Designing a minibinder for a Planctomycetia DUF1795 protein

This site poses a problem of mixed chemistry. Hydrophobic side chains from the target's helices and strands lie among glutamates, glutamines and tyrosines. A binder must cover the greasy surface without stranding polar groups that would otherwise bond to water.

The target is a DUF1795 domain-containing protein from Planctomycetia, or possibly one domain of it: MSASYEKFGVRFLYPENWAVAEEQLNEWPRSVSVQSPTGAYWELQVYPSRMSPVRLTNEVLEAMRQIYTDIESKAVTEDLWSVTAKGYDLDFFCLDFLITCSVRCFRVGSRTCLLTCQAESREFESQQAVFAAITKSLLDNA

The starting binder has 66 residues and meets the target mainly through its second helix: MRRRRRRSSSSSSSSSSPLEEALKKLKKLEEEYEEEKKNGGSDAPYILSRAIRLFKVLIRYLPKKL

The two are predicted to dock like this:
Amino acid sequence: MSASYEKFGVRFLYPENWAVAEEQLNEWPRSVSVQSPTGAYWELQVYPSRMSPVRLTNEVLEAMRQIYTDIESKAVTEDLWSVTAKGYDLDFFCLDFLITCSVRCFRVGSRTCLLTCQAESREFESQQAVFAAITKSLLDNA
Amino acid sequence: MRRRRRRSSSSSSSSSSPLEEALKKLKKLEEEYEEEKKNGGSDAPYILSRAIRLFKVLIRYLPKKL
Repeated sequence: MSASYEKFGVRFLYPENWAVAEEQLNEWPRSVSVQSPTGAYWELQVYPSRMSPVRLTNEVLEAMRQIYTDIESKAVTEDLWSVTAKGYDLDFFCLDFLITCSVRCFRVGSRTCLLTCQAESREFESQQAVFAAITKSLLDNA
Repeated sequence: MRRRRRRSSSSSSSSSSPLEEALKKLKKLEEEYEEEKKNGGSDAPYILSRAIRLFKVLIRYLPKKL
């Protein structure tokens, strides 16, 4: 069963047993996230203007490097149905767990979306199709 | 015994747990964020705030997998 989110010009479907959290709804950039009971985390951050995806994701990588000094990164260009996204696939350790984090940035109309999927690496692999389905539902309605 | 990812020639663990070390790191990062926010002039504070939020999510969740 799926649930729908629709606020501030953003609409997507997500599994109904995932928890929703929102940040900065009265300010920009705005963010919304959904998290599974098993720790899989999908987060969308929306900027009110068209920004360079390469520049924004490079700044994201640098911020992640401040937290995770042993982070491994791979630059990615990915076709996500209606958009081409730029970003990184990241791997790092947190509390002795291997974490996989996928960062993607793309423009939609006059706005810029920064999408992050994060989980312990085995859980990330298990939830990849769900992450993709949430993202597809976002882009179908954009 | 929990899974270990590093070896130490001292063979003793510190008095701090991995979670305590992560929480100390979080505090330091939040202090850095506030300092960058005061210096202004870019999107960097929002991007760092986001990275800190992602770290908080992991710190909250990962201990429960034990």

All structures and binding outcomes here are computed, and none has been tested by experiment. Every change is in the binder, and each variant is made from, and compared with, the best design so far.

1. What do R53M, I59K and Y61F do to the starting design? Predicted binding is greatly reduced, and no reliable pose emerges. Binder R53 had formed a salt bridge with target E43, and Y61 a hydrogen bond to the backbone of target T38. Neither replacement side chain can supply such a bond, which may explain the loss.

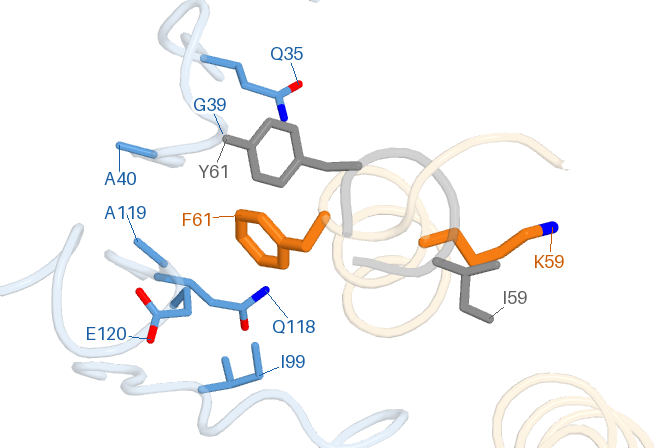
Y61F and I59K near target Q35, G39 and I99, with old side chains gray, new ones orange and target residues blue, as in all close-ups. Here and below, any dashes link polar atoms that lie close in one sampled model; some don't hold up in repeat predictions, and the text doesn't count them.

2. How does the binder respond to R5A, E32S, F55Y and P63F? Its predicted binding is sharply reduced. Binder F55 lay against target I67, Y68 and C94; tyrosine loses C94, while F63 only grazes target L95. The binder shifts, pulling L54 from target T116 and Q118. The added hydroxyl may suit this greasy patch poorly, though replacing proline could also matter.

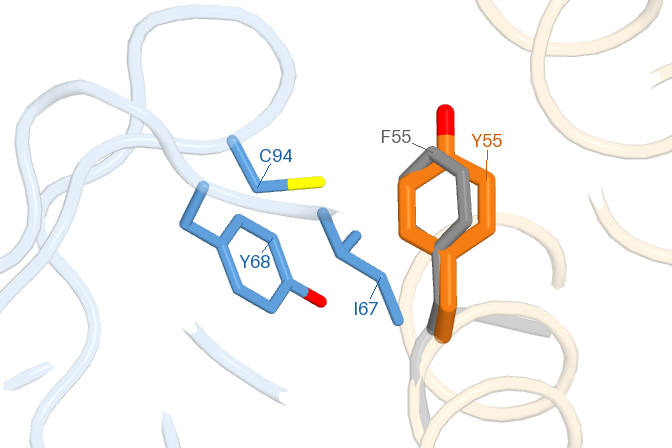
F55Y beside target I67, Y68 and C94.

3. What follows from A44V, R50G, V57T and L62A? Predicted binding is greatly reduced, with no dependable pose. Binder R50 had reached target L114 and T116, and L62 had covered target C94, L95, F97 and I99. Trimming both probably leaves gaps, and glycine also tends to destabilize helices.

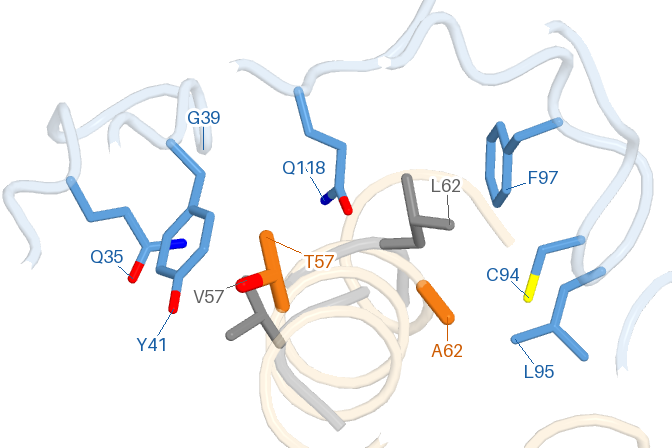
L62A and V57T near target Y41, C94, L95 and F97.

4. Do R50L, I52V and L58N make a difference? Predicted binding is essentially unchanged. Binder position 50 trades target L114 and T116 for E43 and V60. Binder N58 gives up leucine's contact with target F92 but hydrogen-bonds to Y68 and Q118. Gains and losses may cancel, and the starting design stays.

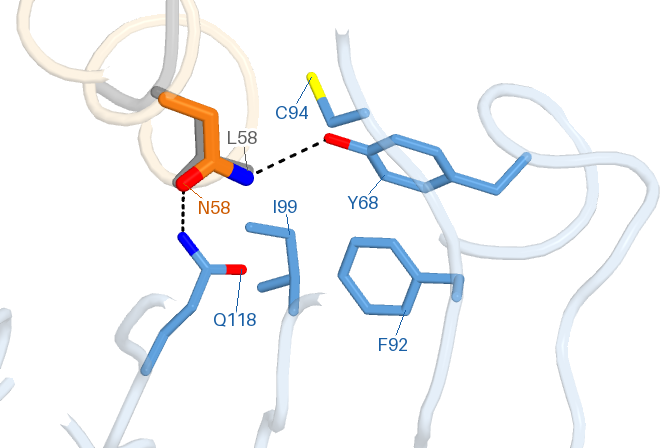
L58N among target Y68, F92, C94, I99 and Q118.

5. What happens with L29W, I47R and R53A? The variant has much reduced predicted binding and no clear pose. Binder I47 had rested on target L56, E59 and V60, a largely nonpolar spot where arginine may fit badly. The salt bridge from binder R53 is also removed, and tryptophan adds bulk where L29 met target I67.

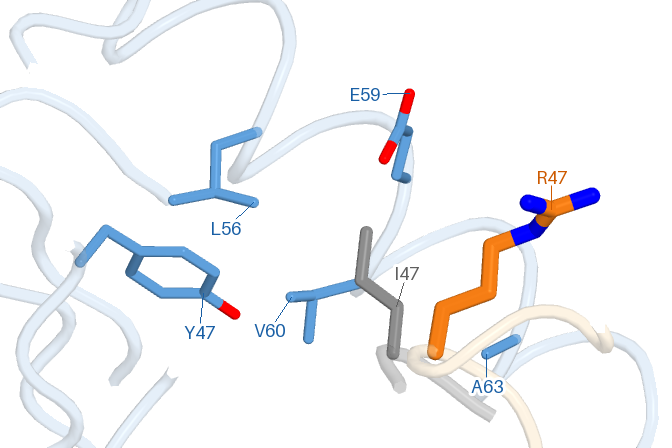
I47R near target L56, E59 and V60.

6. Where do R3K, E35R and Y46A lead? Predicted binding is improved. Binder positions 3 and 35 make no lasting target contact before or after, and A46, in the second helix, touches target P29 as tyrosine did. The ring appears dispensable, but the contacts do not explain the gain. All three changes are carried forward.

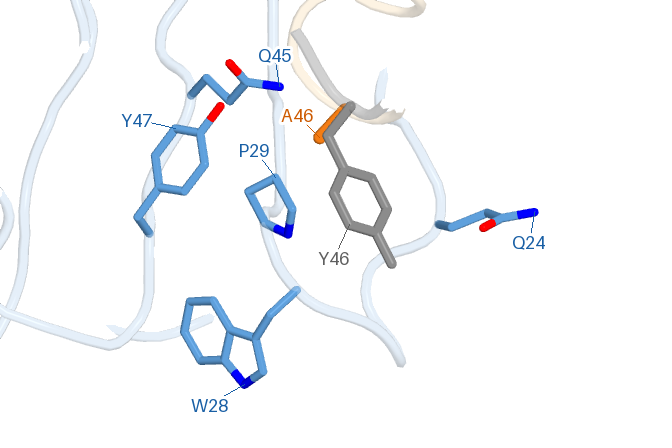
Y46A near target P29, Q45 and Y47.

7. How do K37R, L58N and K65F fare? Predicted binding is greatly reduced. Binder N58 again bonds to target Y68 and Q118, but F65 keeps only target F97, losing lysine's contact with E120. The pose moves, and binder L62 leaves target L95. Since variant 4 tolerated L58N, suspicion leans toward the lost positive charge near a glutamate.

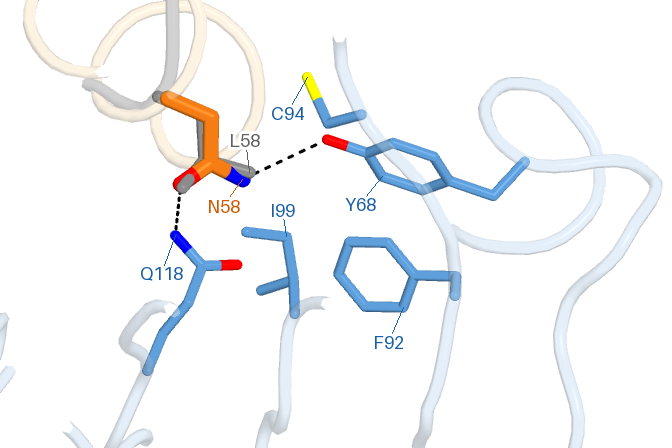
L58N beside target Y68, C94 and Q118.

8. What is the effect of L29M, R50E and L54E? Predicted binding is heavily reduced, and the binder finds no convincing placement. Its L54 had sat against target Y41, T116 and Q118, one helical turn from R50. Two carboxylates here would probably be costly to bury, particularly near target E43.

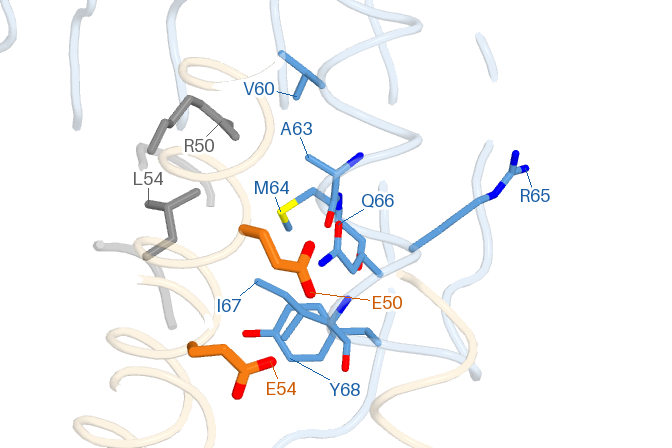
R50E and L54E laid onto the earlier design's pose, with target V60, M64, I67 and Y68.

9. What about R4N, I47A, R50L and L58N? Together they give improved predicted binding. Binder L50 lies across target E43, Q45, V60 and T116, and N58 bonds to target Y68 and Q118. The smaller A47 keeps target E59 and V60 but releases L56, which binder D43 now touches while forming a salt bridge with target R55. Alanine may let the helix settle differently, though no change is isolated. All four pass into the best design so far.

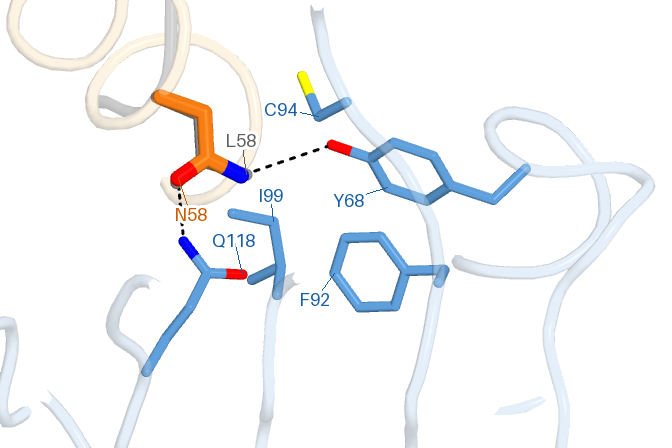
L58N with target Y68, C94, I99 and Q118.

10. What comes of R6E, L48D, A51F and R53Y? Predicted binding is greatly reduced, leaving no trustworthy pose. Binder A51 had nestled against target A63 and M64, where a phenyl ring may not fit. Tyrosine also cannot reproduce the salt bridge from binder R53 to target E43.

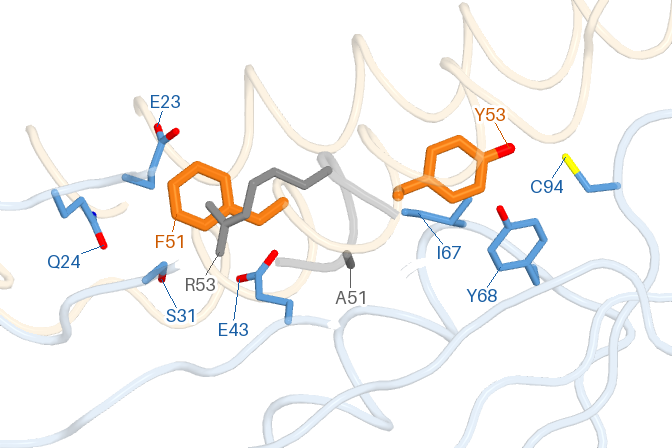
A51F and R53Y laid onto the earlier design's pose, with target E23, E43, I67 and Y68.

11. Do K3R, P18M, V57N and Y61F alter the picture? They leave predicted binding about unchanged and are not kept. Binder M18 meets target L95 and D96, and N57 adds a bond to the backbone of target G39. Binder F61 stays against target Q35, T38 and G39 without tyrosine's bond to Q35, while N58 loses its bond to target Y68. In this combination, the hydroxyl at 61 seems expendable.

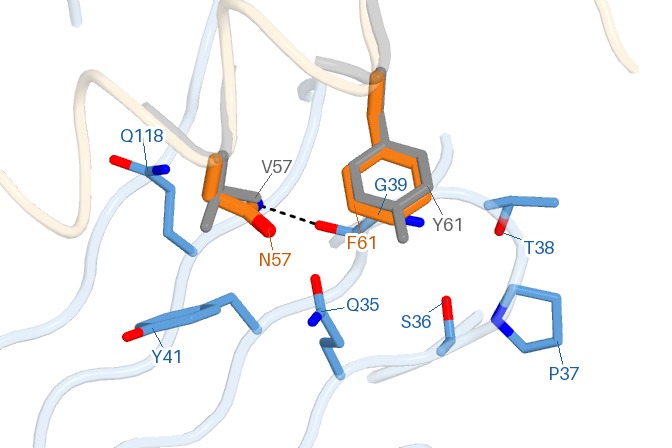
Y61F and V57N near target Q35, T38, G39 and Y41.

12. And P18M, D43P and V57H? Again, predicted binding is essentially unchanged, so none is adopted. Binder H57 keeps target Y41, reaches Q35 and bonds to the G39 backbone. Binder P43 touches target M51 and L56 but forfeits the salt bridge to R55, and K65 loses its own to target E123. The new contacts may merely offset these losses.

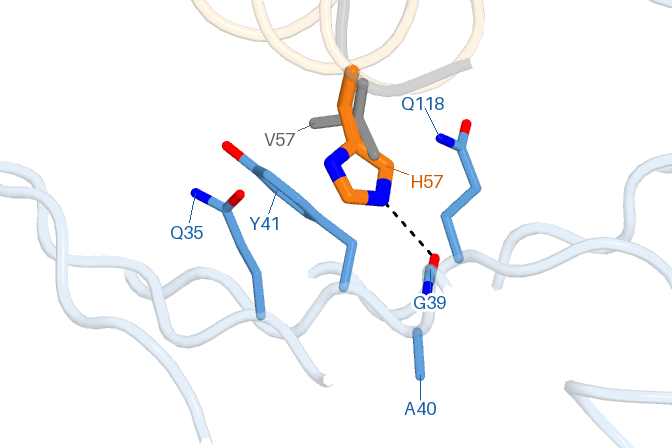
V57H beside target Q35, G39 and Y41.

13. What results from K3E, K25E, L54A and K65R? Predicted binding is severely reduced, and no pose is well defined. Alanine probably cannot fill the space binder L54 occupied among target Y41, M64, T116 and Q118. Glutamate at 25 also cannot donate lysine's hydrogen bond to the backbone of target I67.

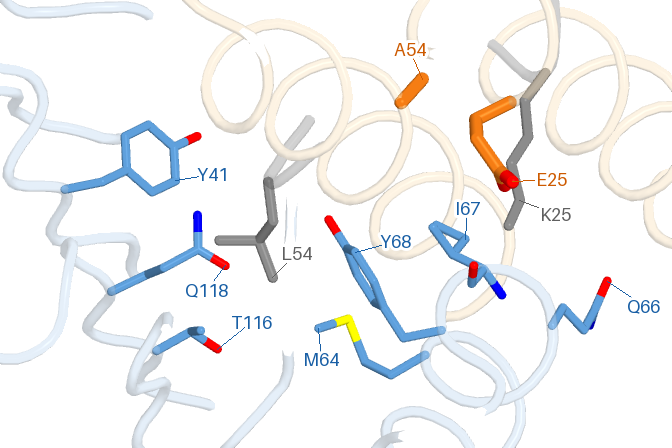
L54A and K25E laid onto the earlier design's pose, with target Y41, M64, I67 and Q118.

14. How does the interface take A46L, L50N, L54Q and L62K? Predicted binding is greatly reduced. Binder N50 exchanges leucine's broad packing for a bond to target Q45, Q54 loses target Y41, and K62 leaves the hydrophobic patch around target F97 altogether. Replacing three interface leucines with polar residues probably sacrifices too much burial.

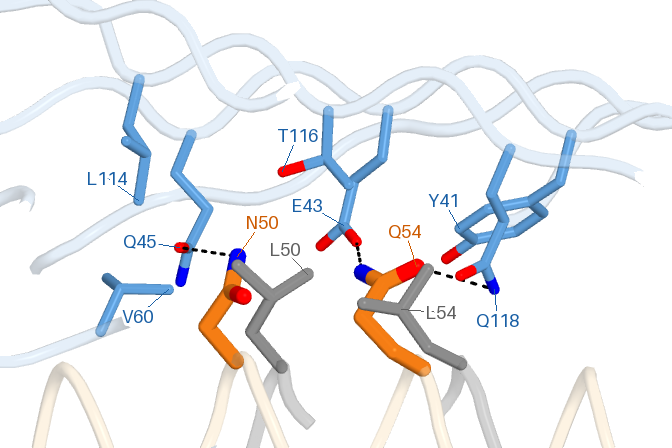
L54Q and L50N near target Y41, Q45, V60 and T116.

15. What do K25R, A44S, L50T and F55L bring? Predicted binding is roughly unchanged, and the best design so far stands. Binder T50 swaps packing for a bond to target Q45, and L55 only brushes the patch that phenylalanine covered. Binder R25 keeps target I67 while adding Y68 and a bond to the F93 backbone, perhaps compensating. Polarity at 50 can therefore be tolerated.

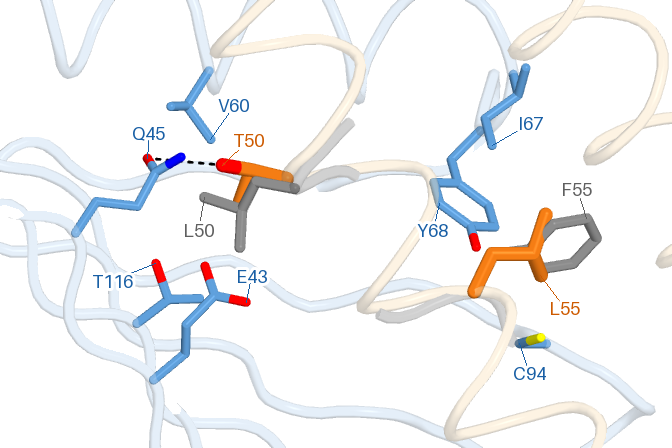
L50T and F55L near target Q45, V60, I67 and Y68.

16. What happens on introducing A46L, L48T and N58W? A large reduction in predicted binding follows. Binder W58 spreads onto target G39 and A119 and still bonds to Q118, but loses the bond to Y68. Further along, binder L50 leaves target E43 and T116. The bulky ring may wedge the helix out of position despite touching more residues.

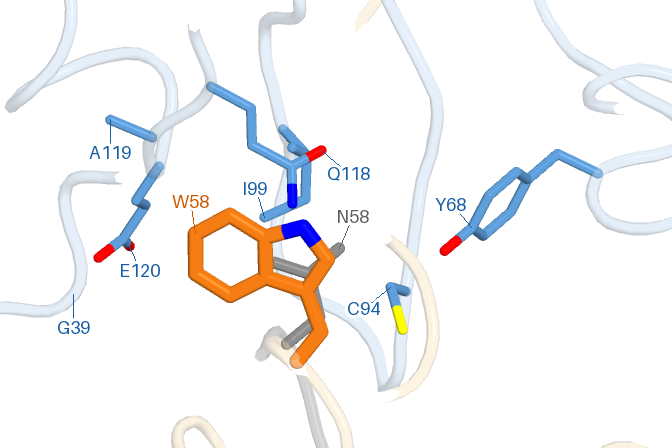
N58W among target G39, Y68, I99, Q118 and A119.

17. How do D43N, A47L, L48Q and L54Y play out? Predicted binding is greatly reduced, without a credible pose. Neutral asparagine cannot keep binder D43's salt bridge to target R55. Larger side chains at 47, facing target V60, and at 54, facing target Y41 and M64, may also crowd the interface.

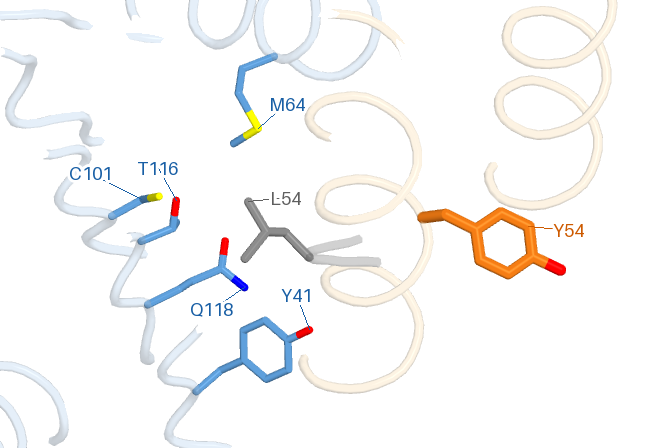
L54Y laid onto the earlier design's pose, with target Y41, M64, T116 and Q118.

18. What do R5N, E36W and L62F do? Predicted binding is reduced. Binder positions 5 and 36 stay out of steady contact, while F62 keeps target F97 and I99 but trades C94 and L95 for E120. Binder D43 also loses target R55 and L56. Leucine's shape probably suits this patch better than a flat ring.

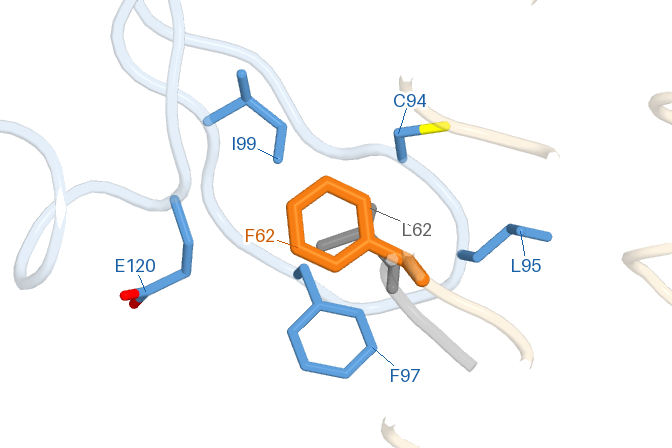
L62F among target C94, L95, F97, I99 and E120.

19. What is the result of E36G, A46M, L48R and L54Y? The variant shows reduced predicted binding. Binder R48 gains a hydrogen bond to target Q66, and Y54 one to target T116. However, Y54 no longer packs against target M64 or Q118, and binder D43 loses its salt bridge. The new bonds apparently do not repay the poorer fit.

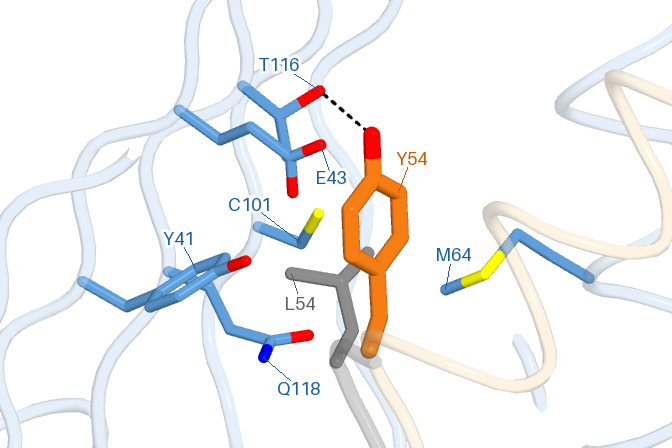
L54Y near target Y41, M64, T116 and Q118.

The best design overall is variant 9, which carries R3K, R4N, E35R, Y46A, I47A, R50L and L58N. Its interface is modelled with confidence, and its predicted binding is improved over the start.

Its sequence is: MRKNRRRSSSSSSSSSSPLEEALKKLKKLEEEYEREKKNGGSDAPAALSLAIRLFKVNIRYLPKKL

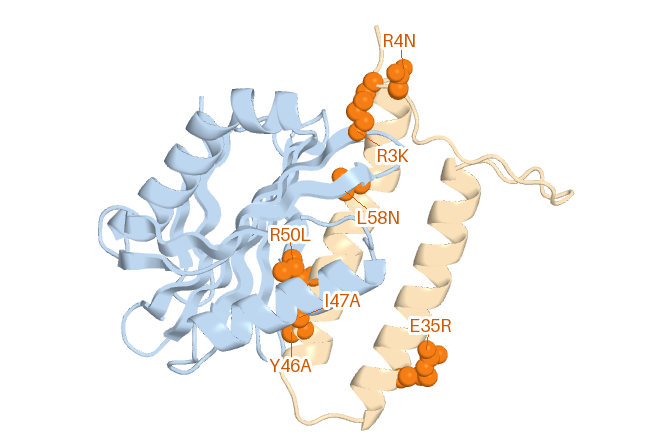
The final complex, with the target pale blue, the binder pale orange and side chains that differ from the start as orange spheres.

What does this target want from a binder? Changes always came in groups, so preferences at single positions are inferences. The predictions favor a helix with moderately sized hydrophobic side chains along its contact face. Binder L54 sits among target Y41, M64, T116 and Q118, and L62 covers target C94, L95, F97 and I99; every variant replacing either had reduced predicted binding. Binder L50, over target V60 and T116, and F55, against target I67 and Y68, extend this surface with more latitude. Alanines at binder positions 46, 47 and 51 suit a close approach.

The favored design also gives its polar groups partners. Binder N58 bonds to target Y68 and Q118, and K25 to the backbone of target I67. Binder D43, R53 and K65 pair with target R55, E43 and E123, respectively, although variant 12 does without the first and last. Binder position 57 accepts polar side chains, and 61 accepts tyrosine or phenylalanine.

The predictions argue against shrinking, enlarging or charging binder L54 and L62, placing bulky rings at 51 or 58, putting glycine or glutamate at 50, and removing the positive charge at 53. They favor a snug fit along the whole helix over extra contacts that disturb it.